# Side-chain recognition between a minibinder and FliT

The target was the flagellar protein FliT from Neobacillus. Its site was a long, mostly helical surface, where phenylalanine, leucine, isoleucine and methionine lay among charged and polar side chains.

Target sequence: MIIEEWIQAIFETTKEMNETLIHGNFERFEDLLNNRDVLMRKVDSYKADIPDFTYSQKAKDQLKKAFQIDQKSQALLKKNIDEAKISITRIKKNKQLSNMYQSYIKQTNGIFVDAKK

Starting minibinder, 75 residues: MPDEIDELYDRARAIVRPDEPREESRRRFEAALAELIRESGGDPLVVRVRRIAFRAIFNMVLIEQDLRERGLEDE

The binder's third helix ran along the site, with further contacts from its other two helices and its loops. All structures and outcomes here were predicted by computation, and none was measured. Each round modified the current lead, initially the starting design, and was compared with it.

## Round 1: glutamate 4 to aspartate, valine 49 to isoleucine, glutamate 64 to isoleucine

Predicted binding was weaker with these replacements. In the first helix, Asp4 kept the salt bridge to target Lys85 but no longer reached Ile81. In the third, Ile49 exchanged target Ala84 for Leu77 and Asn80, while Ile64 stayed against target Phe67.

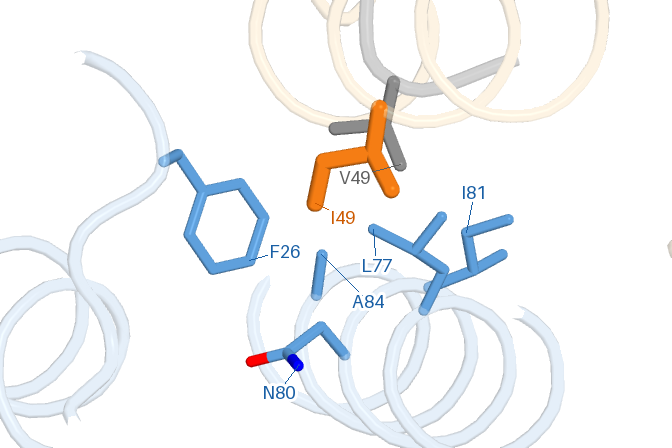
Valine 49 (gray, old) to isoleucine (orange, new), with target Phe26, Leu77, Asn80, Ile81 and Ala84 in blue. Here and below, any dashes link polar atoms that lie close in one sampled model; a bond that most other predictions lack is treated as absent in the text.

## Round 2: glutamate 64 to isoleucine

Alone, this replacement was predicted to destabilize the complex greatly. Ile64 still touched target Phe67, but binder Ile63 and Leu67 both lost that ring. A branched hydrophobic side chain may have disturbed its neighbors' packing, a cost that the other replacements in round 1 apparently softened.

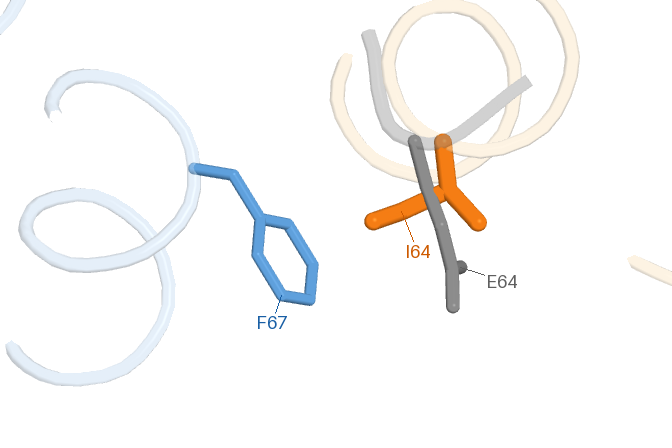
Glutamate 64 to isoleucine, beside target Phe67.

## Round 3: glutamate 64 to tyrosine

Computed binding went down with tyrosine. It lay against target Phe67 as glutamate had, so the contacts did not explain the loss.

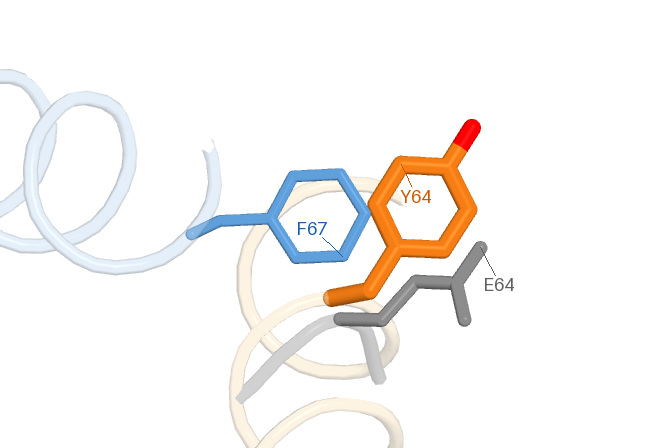
Glutamate 64 to tyrosine, beside target Phe67.

## Round 4: arginine 26 to lysine, arginine 48 to histidine, glutamate 64 to valine

This combination was computed to be unfavorable, and the binder adopted a different pose. Lys26, in the second helix, paired with target Asp31 instead of Asp37 and Asp44. His48 lost arginine's salt bridges to target Glu27 and Glu30, and Val64 met target Gln74 instead of Phe67. The arginines may have helped hold the original alignment.

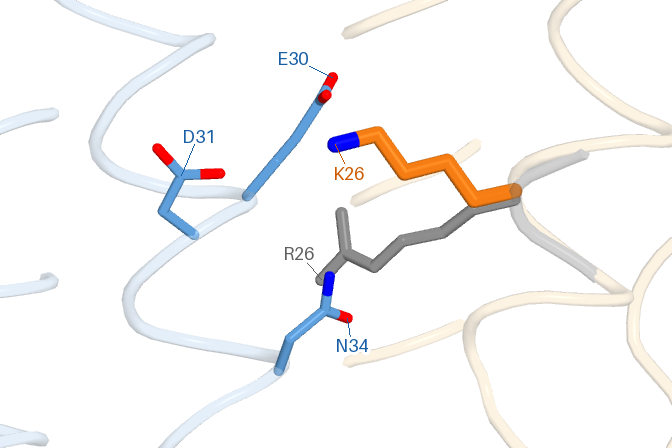
Arginine 26 to lysine, with the old binder laid onto the new pose near target Glu30, Asp31 and Asn34.

## Round 5: glutamate 23 to proline, leucine 45 to glutamate, methionine 60 to alanine

Predicted binding was essentially unchanged, and the current lead stayed. Binder Met60 had spanned target Phe67, Asp70, Gln71 and Gln74, whereas alanine reached only Asp70. Glu45 left target Ala84 and only grazed Ile88, and binder position 23 had no lasting contact either way. Why the lost packing cost so little was unclear.

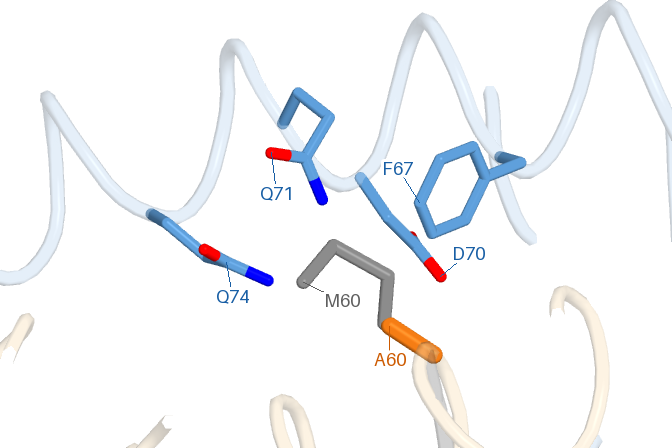
Methionine 60 to alanine, with target Phe67, Asp70, Gln71 and Gln74.

## Round 6: glutamate 4 to tyrosine, leucine 45 to isoleucine, alanine 56 to tryptophan

The variant was predicted to bind worse. Midway along the third helix, Trp56 kept alanine's target partners Phe29 and Leu33, added Met17, Leu21, Ser73 and Leu77, and hydrogen-bonded to Asp70. Tyr4, however, gave up the salt bridge to target Lys85, and Ile45 lost target Ala84. Those losses, or crowding by tryptophan, may have outweighed the added packing.

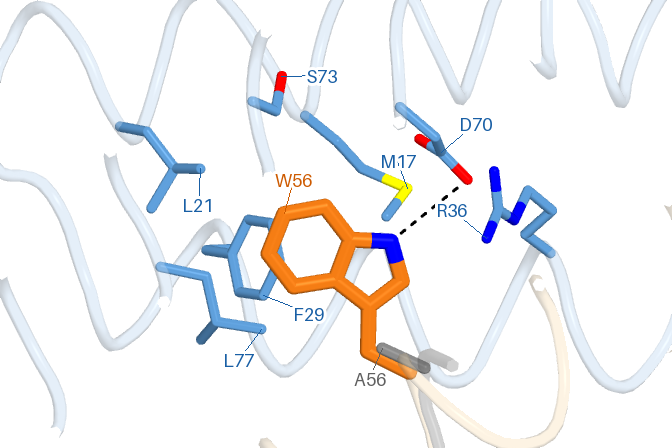
Alanine 56 to tryptophan, among target Met17, Leu21, Phe29, Asp70 and Leu77.

## Round 7: isoleucine 5 to tyrosine, arginine 26 to lysine, aspartate 43 to tyrosine

Computed binding went down sharply. Tyr5 hydrogen-bonded to target Gln74, and Tyr43, in a loop, extended from target Ile88 to Ile91 and Lys92. Lys26 kept target Asp44 but lost Asp37, and binder Glu4 lost target Lys85. Aromatic contacts perhaps compensated poorly for the broken salt bridges.

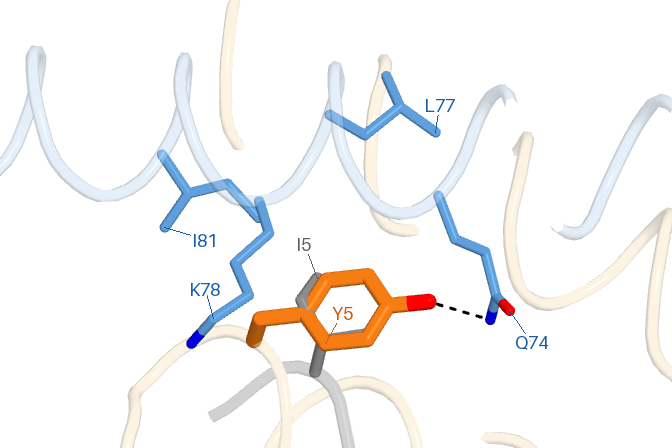
Isoleucine 5 to tyrosine, with target Gln74, Leu77, Lys78 and Ile81.

## Round 8: aspartate 3 to asparagine

The replacement was computed to be neutral and was not kept. Near the binder's amino terminus, Asn3 still rested on target Lys78 without the salt bridge, suggesting that this charge pair contributed little.

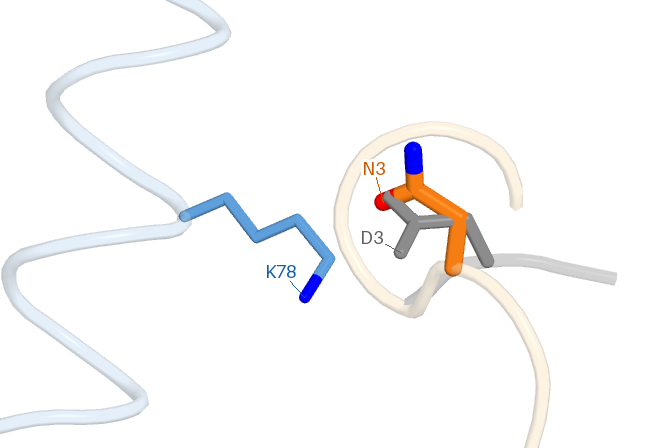
Aspartate 3 to asparagine, beside target Lys78.

## Round 9: isoleucine 57 to threonine

Threonine was predicted to stabilize the complex, and this design became the current lead. Ile57, in the third helix, had made no lasting target contact. Thr57 lay against target Gln74 and hydrogen-bonded to it, so a small hydroxyl-bearing side chain probably suited that amide better.

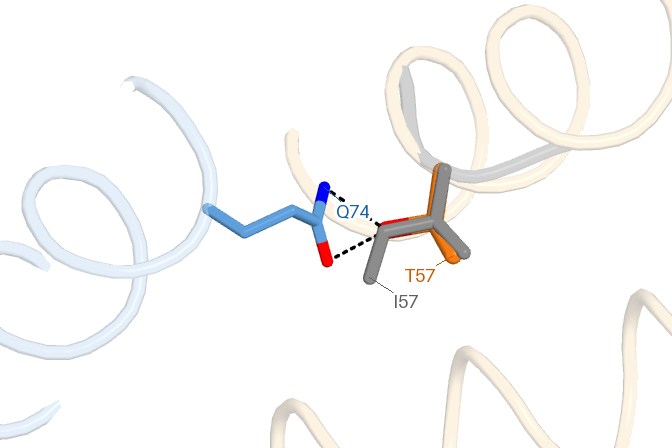
Isoleucine 57 to threonine, beside target Gln74.

## Round 10: arginine 22 to histidine

Computed binding held level, and the arginine stayed. In the second helix, His22 replaced a salt bridge to target Asp44 with a hydrogen bond and removed a positive charge near target Lys47. Lost attraction and relieved repulsion may have cancelled.

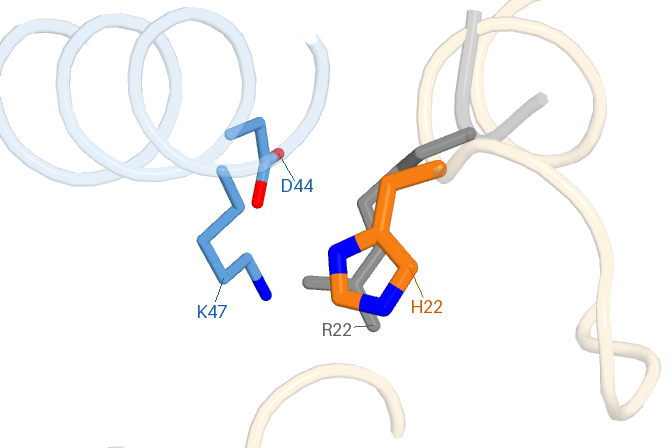
Arginine 22 to histidine, with target Asp44 and Lys47.

## Round 11: arginine 22 to glycine, valine 49 to threonine, leucine 67 to asparagine

Predicted binding was much weaker. Gly22 lost target Asp44, and Thr49 kept target Ile81 but lost Phe26 and Asn80. Asn67 hydrogen-bonded to the backbone of target Leu63 while leaving Lys64 and Phe67. Polar side chains plausibly covered the two phenylalanines poorly, though glycine could also have loosened the second helix.

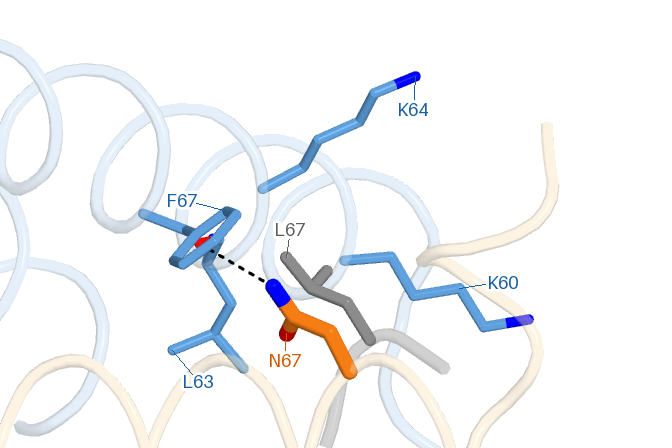
Leucine 67 to asparagine, with target Lys60, Leu63, Lys64 and Phe67.

## Round 12: aspartate 43 to proline, leucine 62 to glutamine, arginine 70 to asparagine

This design was predicted to bind about equally well and was not adopted. Pro43 and Gln62 retained their respective target partners, Ile88 and Met40. Asn70 stayed against target Tyr55 and added a hydrogen bond to its backbone, while binder Arg22 lost its salt bridge.

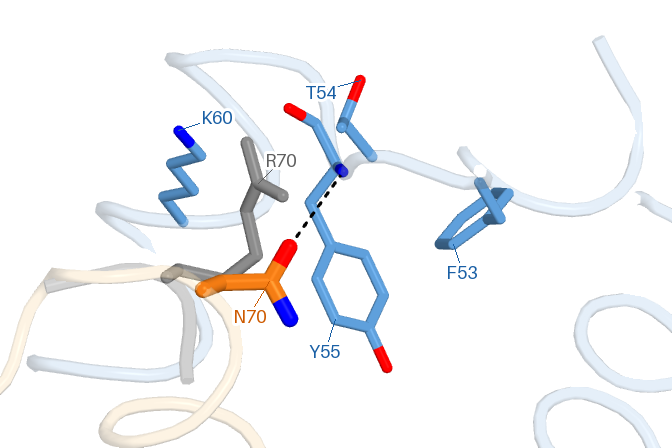
Arginine 70 to asparagine, with target Phe53, Thr54, Tyr55 and Lys60.

## Round 13: alanine 53 to glycine

Removing this methyl group was computed to be unfavorable. Ala53 had only brushed target Leu77 and Ile81, and glycine brushed Leu77 alone. So small a contact change suggested that glycine's flexibility within the third helix also mattered.

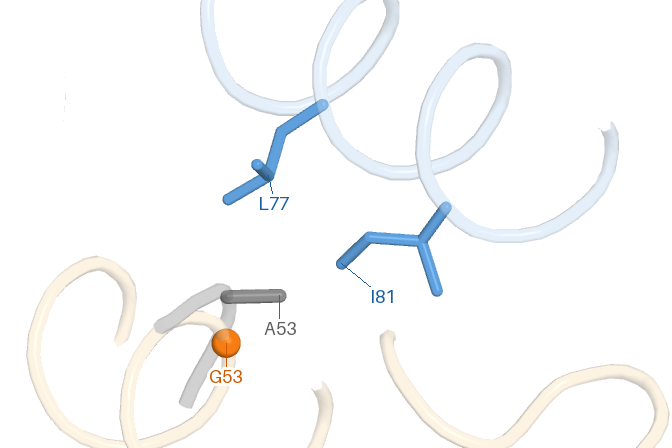
Alanine 53 to glycine, near target Leu77 and Ile81.

## Round 14: threonine 57 to serine

With serine, computed binding went down. The hydrogen bond to target Gln74 survived but the packing against it did not, implying that threonine's methyl group contributed alongside its hydroxyl.

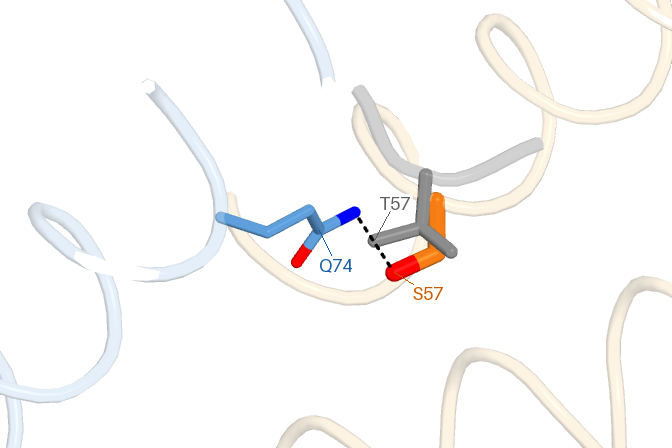
Threonine 57 to serine, beside target Gln74.

## Round 15: aspartate 3 to histidine, leucine 45 to alanine, alanine 53 to leucine

Together these were predicted to destabilize the complex. Leu53 made fuller contact with target Leu77 and Ile81, but His3 left target Lys78 and Ala45 lost target Ala84. Binder Val49 also came away from target Phe26, possibly displaced by the leucine one turn along.

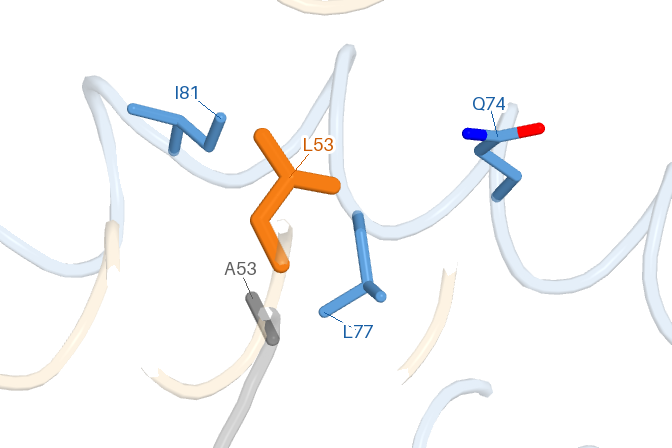
Alanine 53 to leucine, with target Gln74, Leu77 and Ile81.

## Round 16: arginine 55 to tyrosine, glutamate 64 to isoleucine, aspartate 66 to proline

The variant was predicted to bind far worse, and its pose shifted. Binder Tyr55 hydrogen-bonded to target Asp37 instead of Asn34. Pro66 lost aspartate's bonds to target Lys47 and Tyr55 and may have distorted the helix. Ile64, still on target Phe67, had been costly alone, so proline could not be singled out.

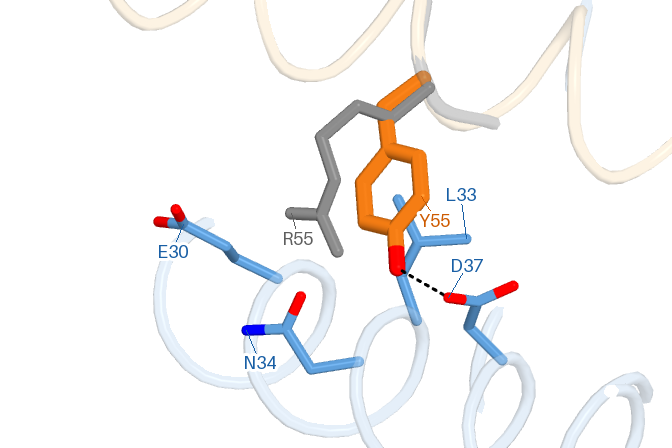
Arginine 55 to tyrosine, with target Glu30, Leu33, Asn34 and Asp37.

## Round 17: glutamate 64 to arginine, arginine 70 to glutamine, leucine 72 to valine

Predicted binding was stronger, and all three replacements entered the current lead. Arg70 had only rested on target Tyr55, whereas Gln70 also touched target Thr54 and hydrogen-bonded to the backbone of Phe53 and Tyr55, chemistry well suited to an amide facing a loop. Val72, in the binder's tail, gained contact with target Lys60, and Arg64 remained on target Phe67. Their separate contributions were unresolved.

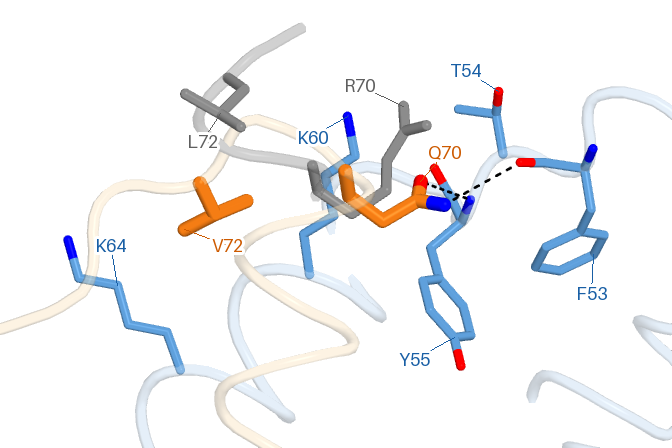
Arginine 70 to glutamine and leucine 72 to valine, with target Phe53, Thr54, Tyr55, Lys60 and Lys64.

## Round 18: valine 46 to isoleucine, valine 49 to leucine, asparagine 59 to glutamine

Computed binding scarcely moved, and the current lead stood. Ile46 added target Lys85 and Ile88, while Leu49 lost target Asn80. Gln59 hydrogen-bonded to target Arg36 and the Leu33 backbone instead of Asp37. Losses elsewhere, including the packing of binder Thr57, may have offset the gains.

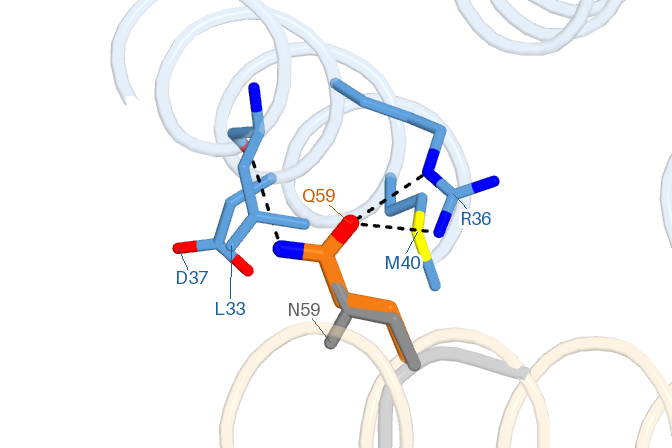
Asparagine 59 to glutamine, with target Leu33, Arg36, Asp37 and Met40.

## The final design and what FliT favored

The best design came from round 17 and was predicted to bind better than the start, with a confidently modelled interface. It carried isoleucine 57 to threonine, glutamate 64 to arginine, arginine 70 to glutamine and leucine 72 to valine.

Final sequence: MPDEIDELYDRARAIVRPDEPREESRRRFEAALAELIRESGGDPLVVRVRRIAFRATFNMVLIRQDLREQGVEDE

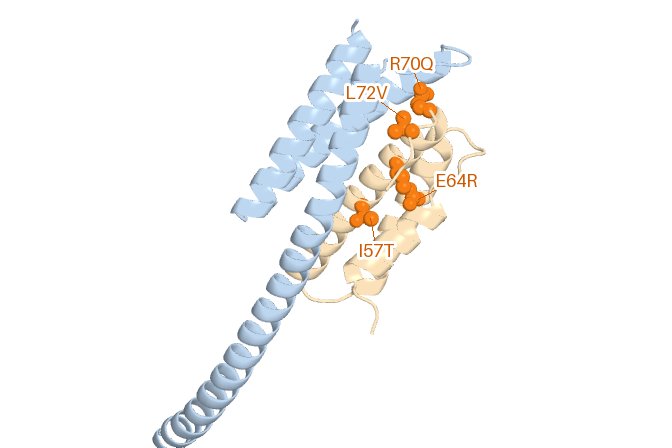
The final complex, with the target pale blue, the binder pale orange and side chains that differ from the start as orange spheres.

The predictions favored a helix with a hydrophobic face: binder Val49, Ile52 and Ala56 over target Phe26, Phe29 and Leu33, and binder Ile63 and Leu67 over target Leu63 and Phe67. Salt bridges flanked it, joining binder Arg26 to target Asp37 and Asp44, binder Arg48 and Arg51 to target Glu30, and binder Asp66 to target Lys47.

The clearest single gain came from threonine at binder position 57, which offered target Gln74 both packing and a hydrogen bond. Binder Arg64, Gln70 and Val72 were favored as a set. The predictions disfavored isoleucine or tyrosine at binder position 64, glycine at 53, and serine in place of Thr57. Less certainly, because they appeared only in combinations, they argued against lysine at 26, polar residues at 49 and 67, bulky ones at 53 and 56, and proline at 66.